User: The target is the UPF0033 domain-containing protein from Syntrophobacteraceae, and the binder is an 87-residue minibinder.

Target sequence: MQADKKLDLCGVLAPYCLLMCKSELAYMEPEAILEVHLRDPQTIEDLLTILDRSGETVLAQLQGEDHTCLWILKGKSKRPHAAASPGM

Starting binder sequence: NKKKFISILEKFFDKIEKPFGEEEAEQYRIAKKGALRQLKEAKSNKEIKKLMEKTAKQMRQILKNRDPDAERIFKAFKKEVKEVLAQ

The predicted pose of the binder on its target:
């Protein structure tokens, strides 16, 4: 499956895995696809839970030889206002 | 010196909070809490060093292209950790 971005979480500390995935999705265009690589089944389960709550859709999950691959469709969500002009 | 590492990590998280908007806020709080818990539960300087080094690497990946101040904050964090480890 083709993706617009790839994120490798294999080796990322557990506290940061979900944040890293959400952070990548936050700056992606709506309907863009993120390919995520994970090893830990508990992290995969946790990620699926938070994606369901935030309206992102898991298009596919494929168990590979040394990791699991997820393809995540970015839902329609508002981007943070980091670039907003504070003076006007 | 675990109290010093806890203080350094808390300060670091407080300083990097700005780039994380509403879509990430819950996961940011979970990450902060989880990382501090792992630090408090660490039983050796080796575990602490590994945790702090991975924090630097992984948070740098998250913060890149977000805020110019992030790199300055990251460098200060690494320096403070290095100074405590050298004692």
């Amino acid at each position: 499956m083709q993706a617009d971005k790839k994120l490798d979480l294999c080796g990322v500390l557990a506290p940061y895995c979900l944040l890293m995935c959400k952070s990548e999705l936050a700056y992606m265009e709506p309907e863009a696809i993120l390919e995520v690589h994970l090893r830990d089944p508990q992290t995969i389960e946790d990620l699926l839970t938070i994606l369901d709550r935030s309206g992102e859709t898991v298009l596919a999950q494929l168990q590979g030889e040394d990791h699991t691959c997820l393809w995540i469709l970015k839902g329609k969500s508002k981007r943070p206002h980091a670039a907003a002009s504070p003076g006007m | 010196n675990k109290k010093k590492f806890i203080s350094i990590l808390e300060k670091f998280f407080d300083k990097i909070e700005k780039p994380f908007g509403e879509e990430e806020a819950e996961q940011y709080r979970i990450a902060k809490k989880g990382a501090l818990r792992q630090l408090k539960e660490a039983k050796s300087n080796k575990e602490i060093k590994k945790l702090m080094e991975k924090t630097a690497k992984q948070m740098r990946q998250i913060l890149k292209n977000r805020d110019p101040d992030a790199e300055r904050i990251f460098k200060a964090f690494k320096k403070e950790v290095k100074e405590v480890l050298a004692q």

Structures and outcomes alike are judged computationally, not measured. The first round is N65->H, in a loop of the binder. What does it do?

Reply: It underperforms the parent sequence in silico, so N65 stays. N65 has no lasting contact with the target, while H65 lies against the target's Y27. The added contact would suggest a gain, so the contacts don't explain this result.

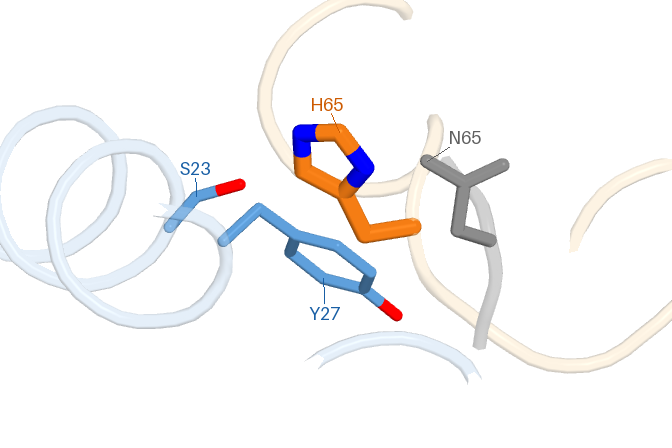
Close-up of N65->H with the old binder laid onto the new pose: old side chain gray, new one orange, and target residues S23 and Y27 blue. In every panel, a dashed line is a polar contact in that particular model; some don't hold up in repeat predictions, and the text doesn't count them.

User: Next is E23->R, on the binder's helix 2. How does reversing that charge turn out?

Reply: It is predicted to be harmless, neither helping nor hurting, and the parent sequence keeps E23. The glutamate only grazes the target's R79, and the arginine only grazes K22 and S54. With such light contact on either side of the swap, the charge probably has little to act on.

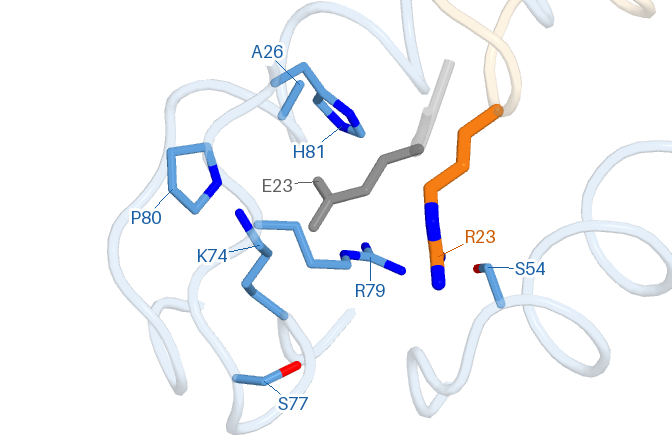
Close-up of E23->R, with target residues A26, S54, K74, S77, R79, P80 and H81.

User: The following round is F20->Y, in a binder loop. What does one added hydroxyl do?

Reply: Computed binding goes down, and F20 is retained. F20 has no stable target contact in this parent model, and the tyrosine variant gives no reliable placement, so there are no new contacts to compare. The hydroxyl makes the ring more polar, which may suit this spot less well, but the models don't show why.

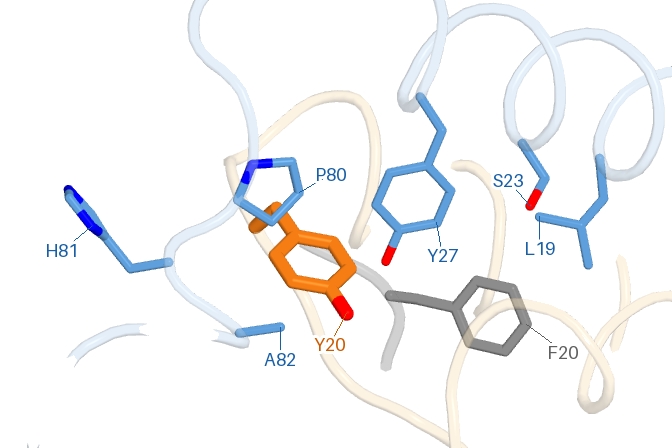
Close-up of F20->Y, with the variant laid onto the earlier design's pose and target residues L19, S23, Y27, P80, H81 and A82.

User: Now A35->E, on helix 2. Does a longer, charged side chain work there?

Reply: No: it is predicted to weaken binding by a large margin, and A35 stays. The alanine sits against the target's Y16. With E35 the model finds no dependable arrangement of the two chains. The likely reason is size, as glutamate is much bulkier than alanine, and its charge may add to the problem.

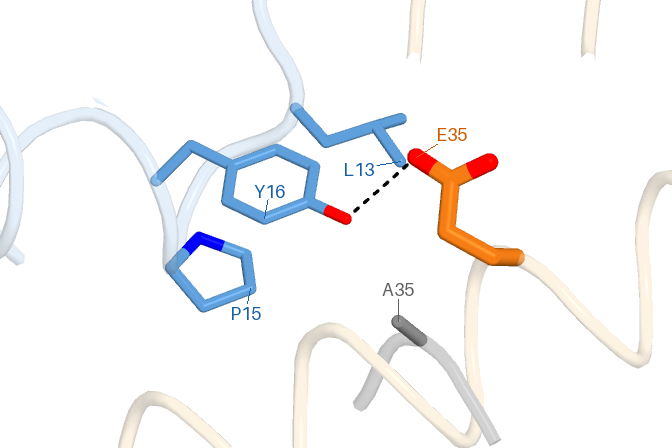
Close-up of A35->E, with target residues L13, P15 and Y16.

User: Round five moves to helix 3 with L51->I. What comes of rearranging a side chain without changing its size?

Reply: The modelled interaction gets stronger, and I51 joins the parent sequence. Both residues are hydrophobic and both face the target's L13, yet the isoleucine touches it more lightly than the leucine does. The contacts therefore don't account for the gain.

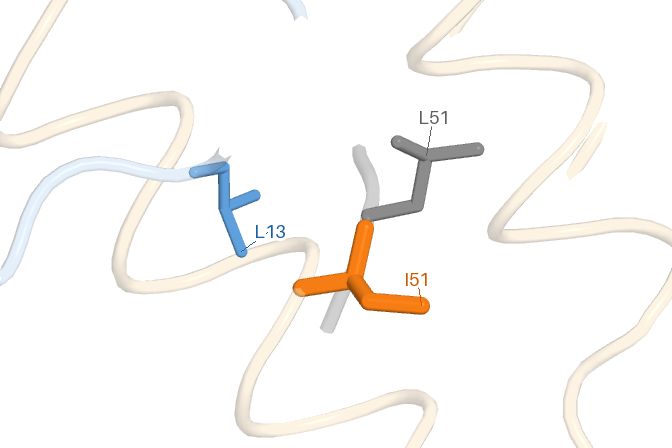
Close-up of L51->I, with target residue L13.

User: With I51 in place, the next substitution is A35->Q. It is long like glutamate but uncharged. How does it fare?

Reply: It underperforms in silico, though not as badly as A35->E did against its own parent. Alanine is kept. Q35 still lies against the target's Y16 and adds an H-bond to it. Elsewhere, the binder's Q58 loses its H-bond to the backbone of G11 and its contact with M20. Glutamine's bulk probably costs more here than its new H-bond returns.

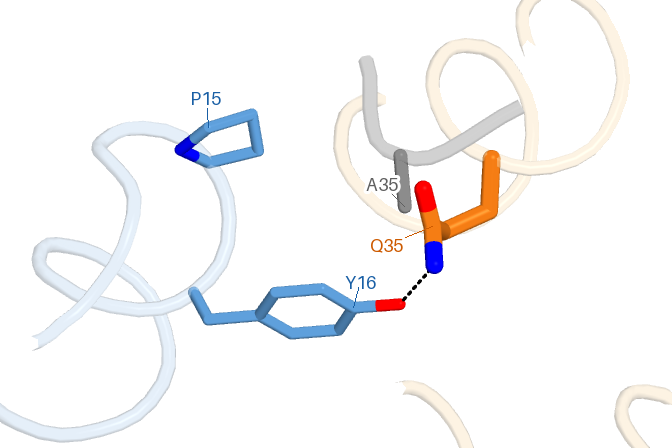
Close-up of A35->Q, with target residues P15 and Y16.

User: Then E24->H, also on helix 2. What changes when this acid becomes a histidine?

Reply: Predicted binding holds level, and E24 remains. The glutamate makes an H-bond to the target's S23 and rests against it, whereas H24 leans on K22 instead. The binder's Y28 and A31 also lose contact with L19, and R66 loses an H-bond to the backbone of S23. Those losses would suggest a decline, so the level result isn't explained by the contacts.

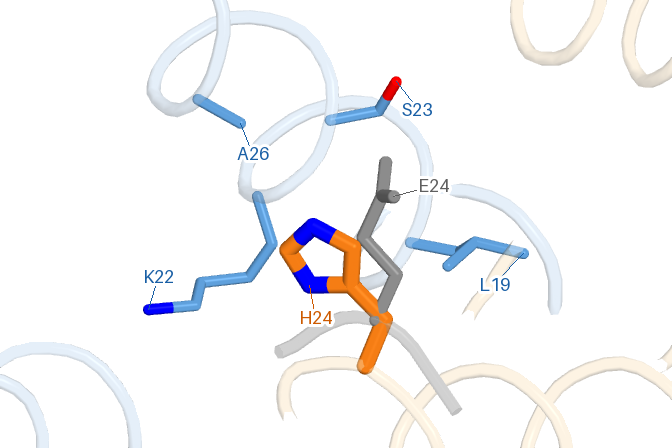
Close-up of E24->H, with target residues L19, K22, S23 and A26.

User: The next round is A31->G, one helical turn before position 35. What does removing a single methyl group do?

Reply: It is predicted to be very harmful, so A31 stays. The alanine touches both Y16 and L19 of the target. Glycine has no side chain to fill that place, and the model no longer settles on a trustworthy complex. Losing that small hydrophobic contact is a plausible cause.

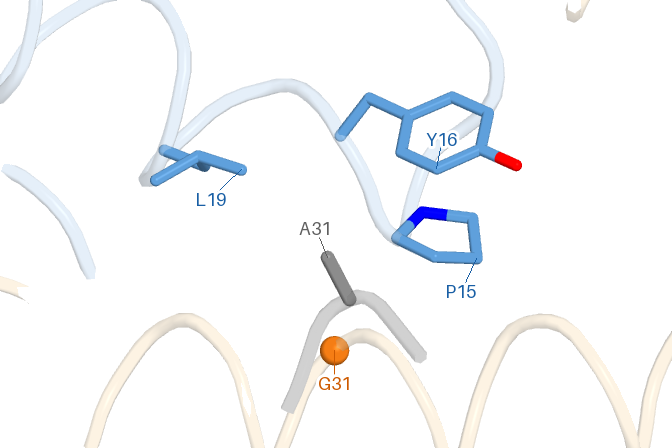
Close-up of A31->G, with the variant laid onto the earlier design's pose and target residues P15, Y16 and L19.

User: Back to the loop with F20->M. Can a flexible hydrophobic chain stand in for the ring?

Reply: In silico it matches the parent sequence, which keeps F20. In the current parent model F20 lies against the target's L19, while M20 has no lasting contact. The pose shifts: the binder's A35 now reaches P15, and the backbone of I62 makes an H-bond to S23. In exchange, E24 loses its H-bond and contact with S23, and Q27 loses L19. Gains and losses may roughly balance.

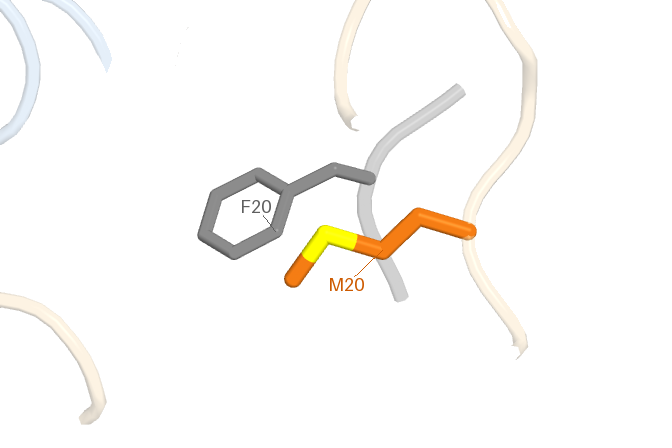
Close-up of F20->M, with the old binder laid onto the new pose and no target residue close enough to be drawn.

User: Another round at position 31: A31->Y. How does a large aromatic residue do there?

Reply: Computed binding goes down sharply, and the alanine is retained. It sits between the binder's helix and the target's Y16 and L19, and the tyrosine variant yields no credible pose. A ring is probably too large for a place that a methyl group fills.

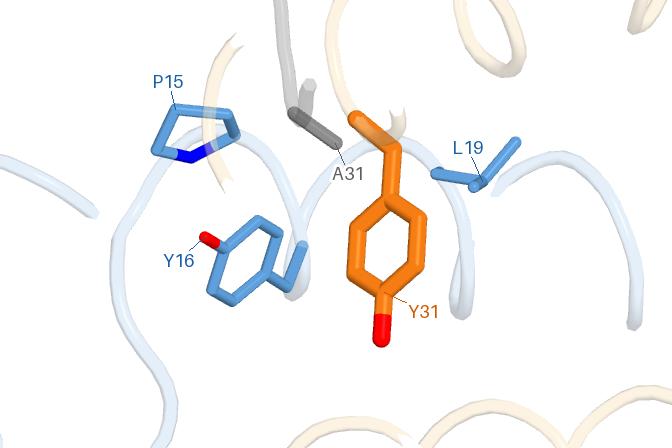
Close-up of A31->Y, with target residues P15, Y16 and L19.

User: Position 35 has been tried with larger residues. What about A35->G?

Reply: This one outperforms in silico, and G35 is carried forward alongside I51. The alanine rests against the target's Y16, while the glycine only brushes P15 and Y16. Direct contact shrinks, so the gain doesn't come from a new interaction at this position. Since the longer Q and E both do worse here, a likely reading is that the smallest residue best suits the space beside Y16.

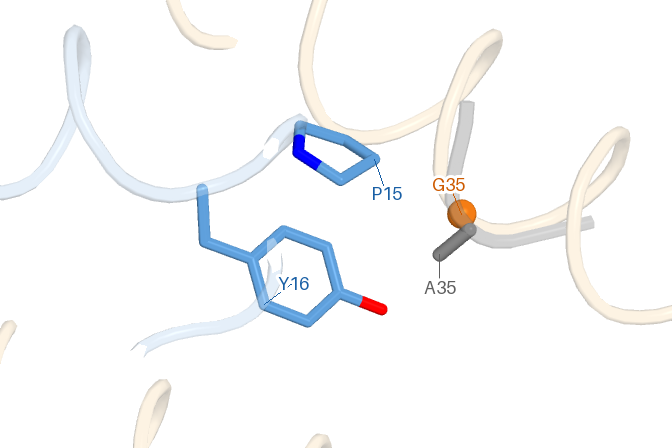
Close-up of A35->G, with target residues P15 and Y16.

User: On that new parent sequence, the next substitution is A31->E. Does a charge do any better at 31?

Reply: It is predicted to weaken binding severely, and A31 stays. The alanine's neighbours are still Y16 and L19 of the target, and the glutamate variant gives no pose worth trusting. A long, charged side chain is likely a poor match for a small site beside hydrophobic L19.

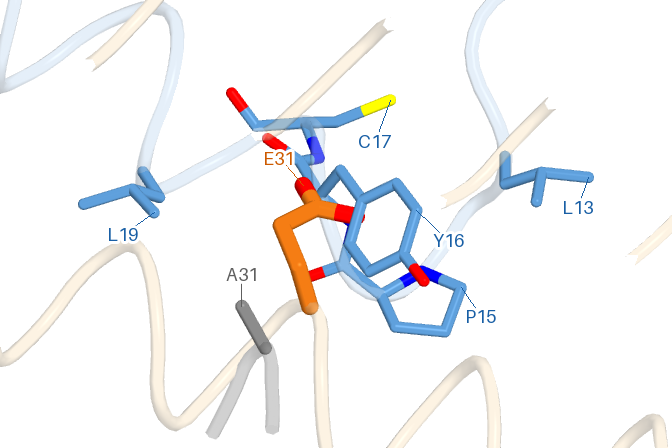
Close-up of A31->E, with the variant laid onto the earlier design's pose and target residues L13, P15, Y16, C17 and L19.

User: Then A31->V, which stays hydrophobic and adds only a little bulk. What happens?

Reply: The modelled interaction again gets much weaker, and A31 is kept. Valine shares alanine's hydrophobic character, yet the model still can't place the complex reliably. That points to size: even two extra carbons may be too many where A31 meets Y16 and L19.

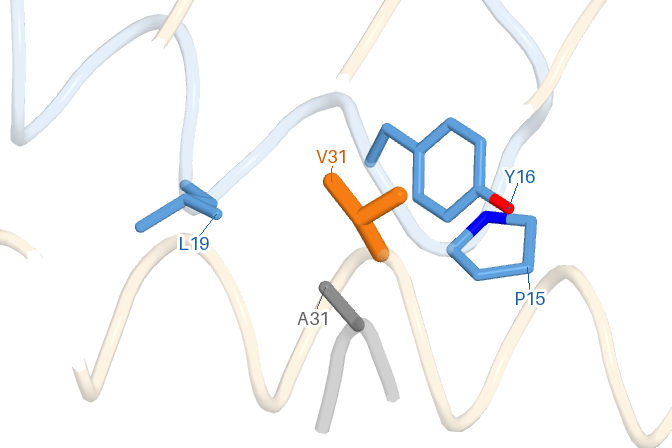
Close-up of A31->V, with the variant laid onto the earlier design's pose and target residues P15, Y16 and L19.

User: E24->H returns, now with G35 present. Does the new background change the answer?

Reply: No, the prediction is neutral again, and E24 remains. H24 gives up the H-bond to the target's S23 and lies against L19 and K22. The binder's Y28 and A31 lose L19, while the backbone of I62 gains an H-bond to S23. The new contacts may offset the lost ones.

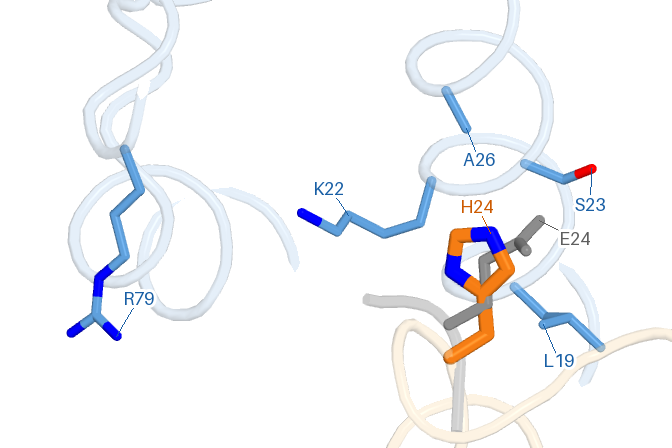
Close-up of E24->H in the newer parent sequence, with target residues L19, K22, S23, A26 and R79.

User: Next, E23->D keeps the negative charge but shortens the side chain. Is it any different?

Reply: Computed binding is essentially unchanged, and E23 stays. In this parent model E23 lies against the target's R79, and D23 forms a salt bridge with it. The backbone of I62 also gains an H-bond to S23, but Y28 loses L19. The extra salt bridge seems to add little overall, perhaps because of that loss.

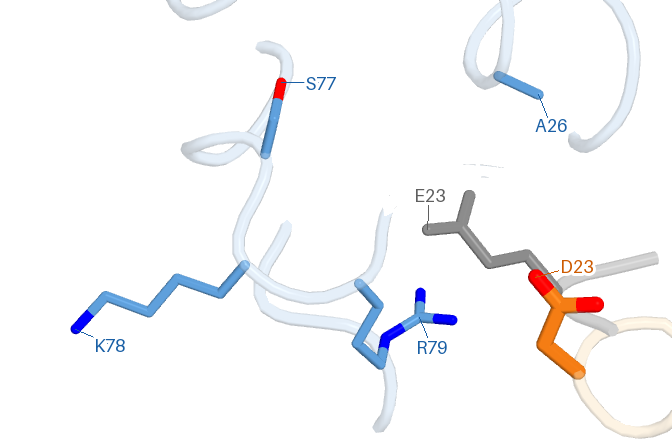
Close-up of E23->D, with target residues A26, S77, K78 and R79.

User: Y28->R is the next round, on the same helix. What if the aromatic ring becomes a positive charge?

Reply: It is predicted to be strongly harmful, and Y28 is retained. Both residues touch the target's L19, but with arginine the pose shifts. On helix 3, T55 loses its H-bond to Y16, and Q58 loses its contact with Y16 and its H-bond to the backbone of G11. A charged chain is probably a poorer partner for L19 than an aromatic one.

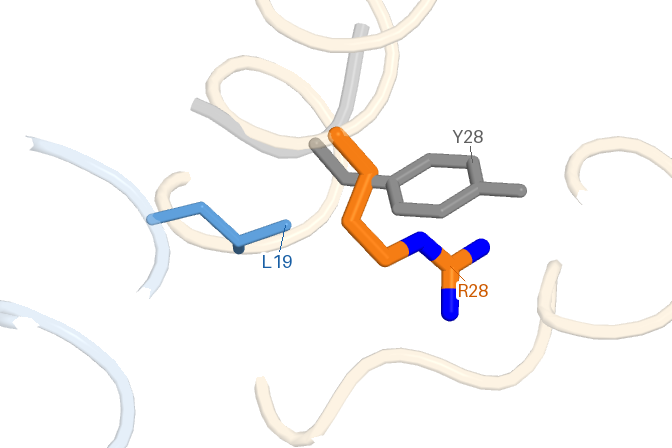
Close-up of Y28->R, with target residue L19.

User: Now Q27->D, one residue earlier. The target's K22 is close by, so what does an acid do?

Reply: It underperforms by a wide margin in silico, so Q27 stays. Q27 spans L18, L19, K22 and I50 of the target. D27 does form a salt bridge with K22, but it no longer reaches the other three. Y28 also loses L19, and both A31 and Q58 lose Y16. The shorter, charged side chain probably gives up more hydrophobic contact than one salt bridge repays.

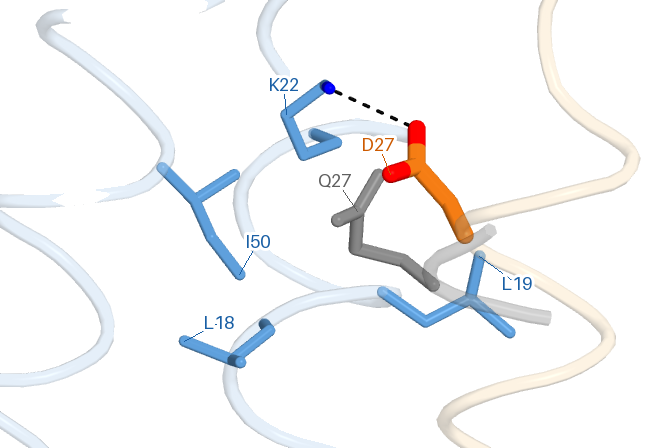
Close-up of Q27->D, with target residues L18, L19, K22 and I50.

User: And I30->F, also on helix 2?

Reply: Predicted binding drops heavily, and I30 is kept. The isoleucine just grazes the target's P15, and the phenylalanine variant gives no reliable pose. The larger ring may not fit, but so slight a contact can't explain so large a drop.

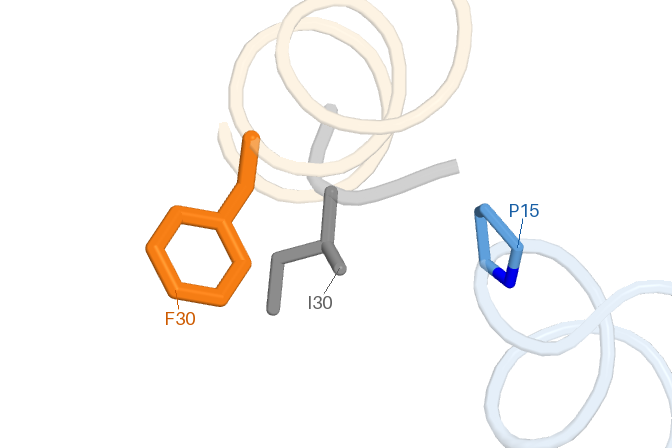
Close-up of I30->F, with the variant laid onto the earlier design's pose and target residue P15.

User: Which design comes out on top, and what does this target want from a binder?

Reply: The best is the parent sequence carrying L51->I and A35->G, predicted to bind far better than the starting design.

Final binder sequence: NKKKFISILEKFFDKIEKPFGEEEAEQYRIAKKGGLRQLKEAKSNKEIKKIMEKTAKQMRQILKNRDPDAERIFKAFKKEVKEVLAQ

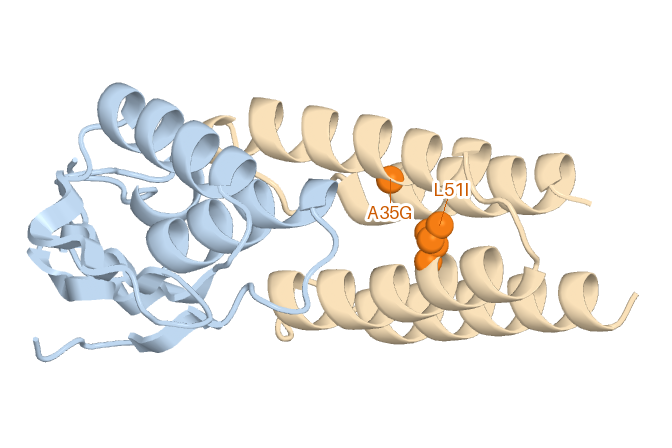
The whole final complex, with the target pale blue, the binder pale orange, and the side chains that differ from the start shown as orange spheres.

The predictions favor a binder that lays two helices across the target's Y16, L19 and M20. On helix 2, position 31 needs alanine: G, V, E and Y all fail badly there. Position 35 favors the smallest residue, with glycine ahead of alanine and Q and E behind. Position 28 favors an aromatic ring over a positive charge against L19, and position 27 favors a neutral chain long enough to span L18, L19, K22 and I50. Bulk at position 30 is best avoided.

On helix 3, isoleucine is favored at 51 near L13, for reasons the contacts leave open. T55 and Q58 supply H-bonds to Y16 and to the backbone of G11 and L13. They are never substituted themselves, so their importance is inferred from the model.

The edge is more forgiving. Positions 23 and 24 tolerate the changes tried, and loop position 20 accepts methionine but not tyrosine. At 65, histidine is disfavored despite touching Y27. Above all, a new H-bond or salt bridge is no guarantee of a gain: A35->Q and Q27->D each add one and are still predicted to bind less well.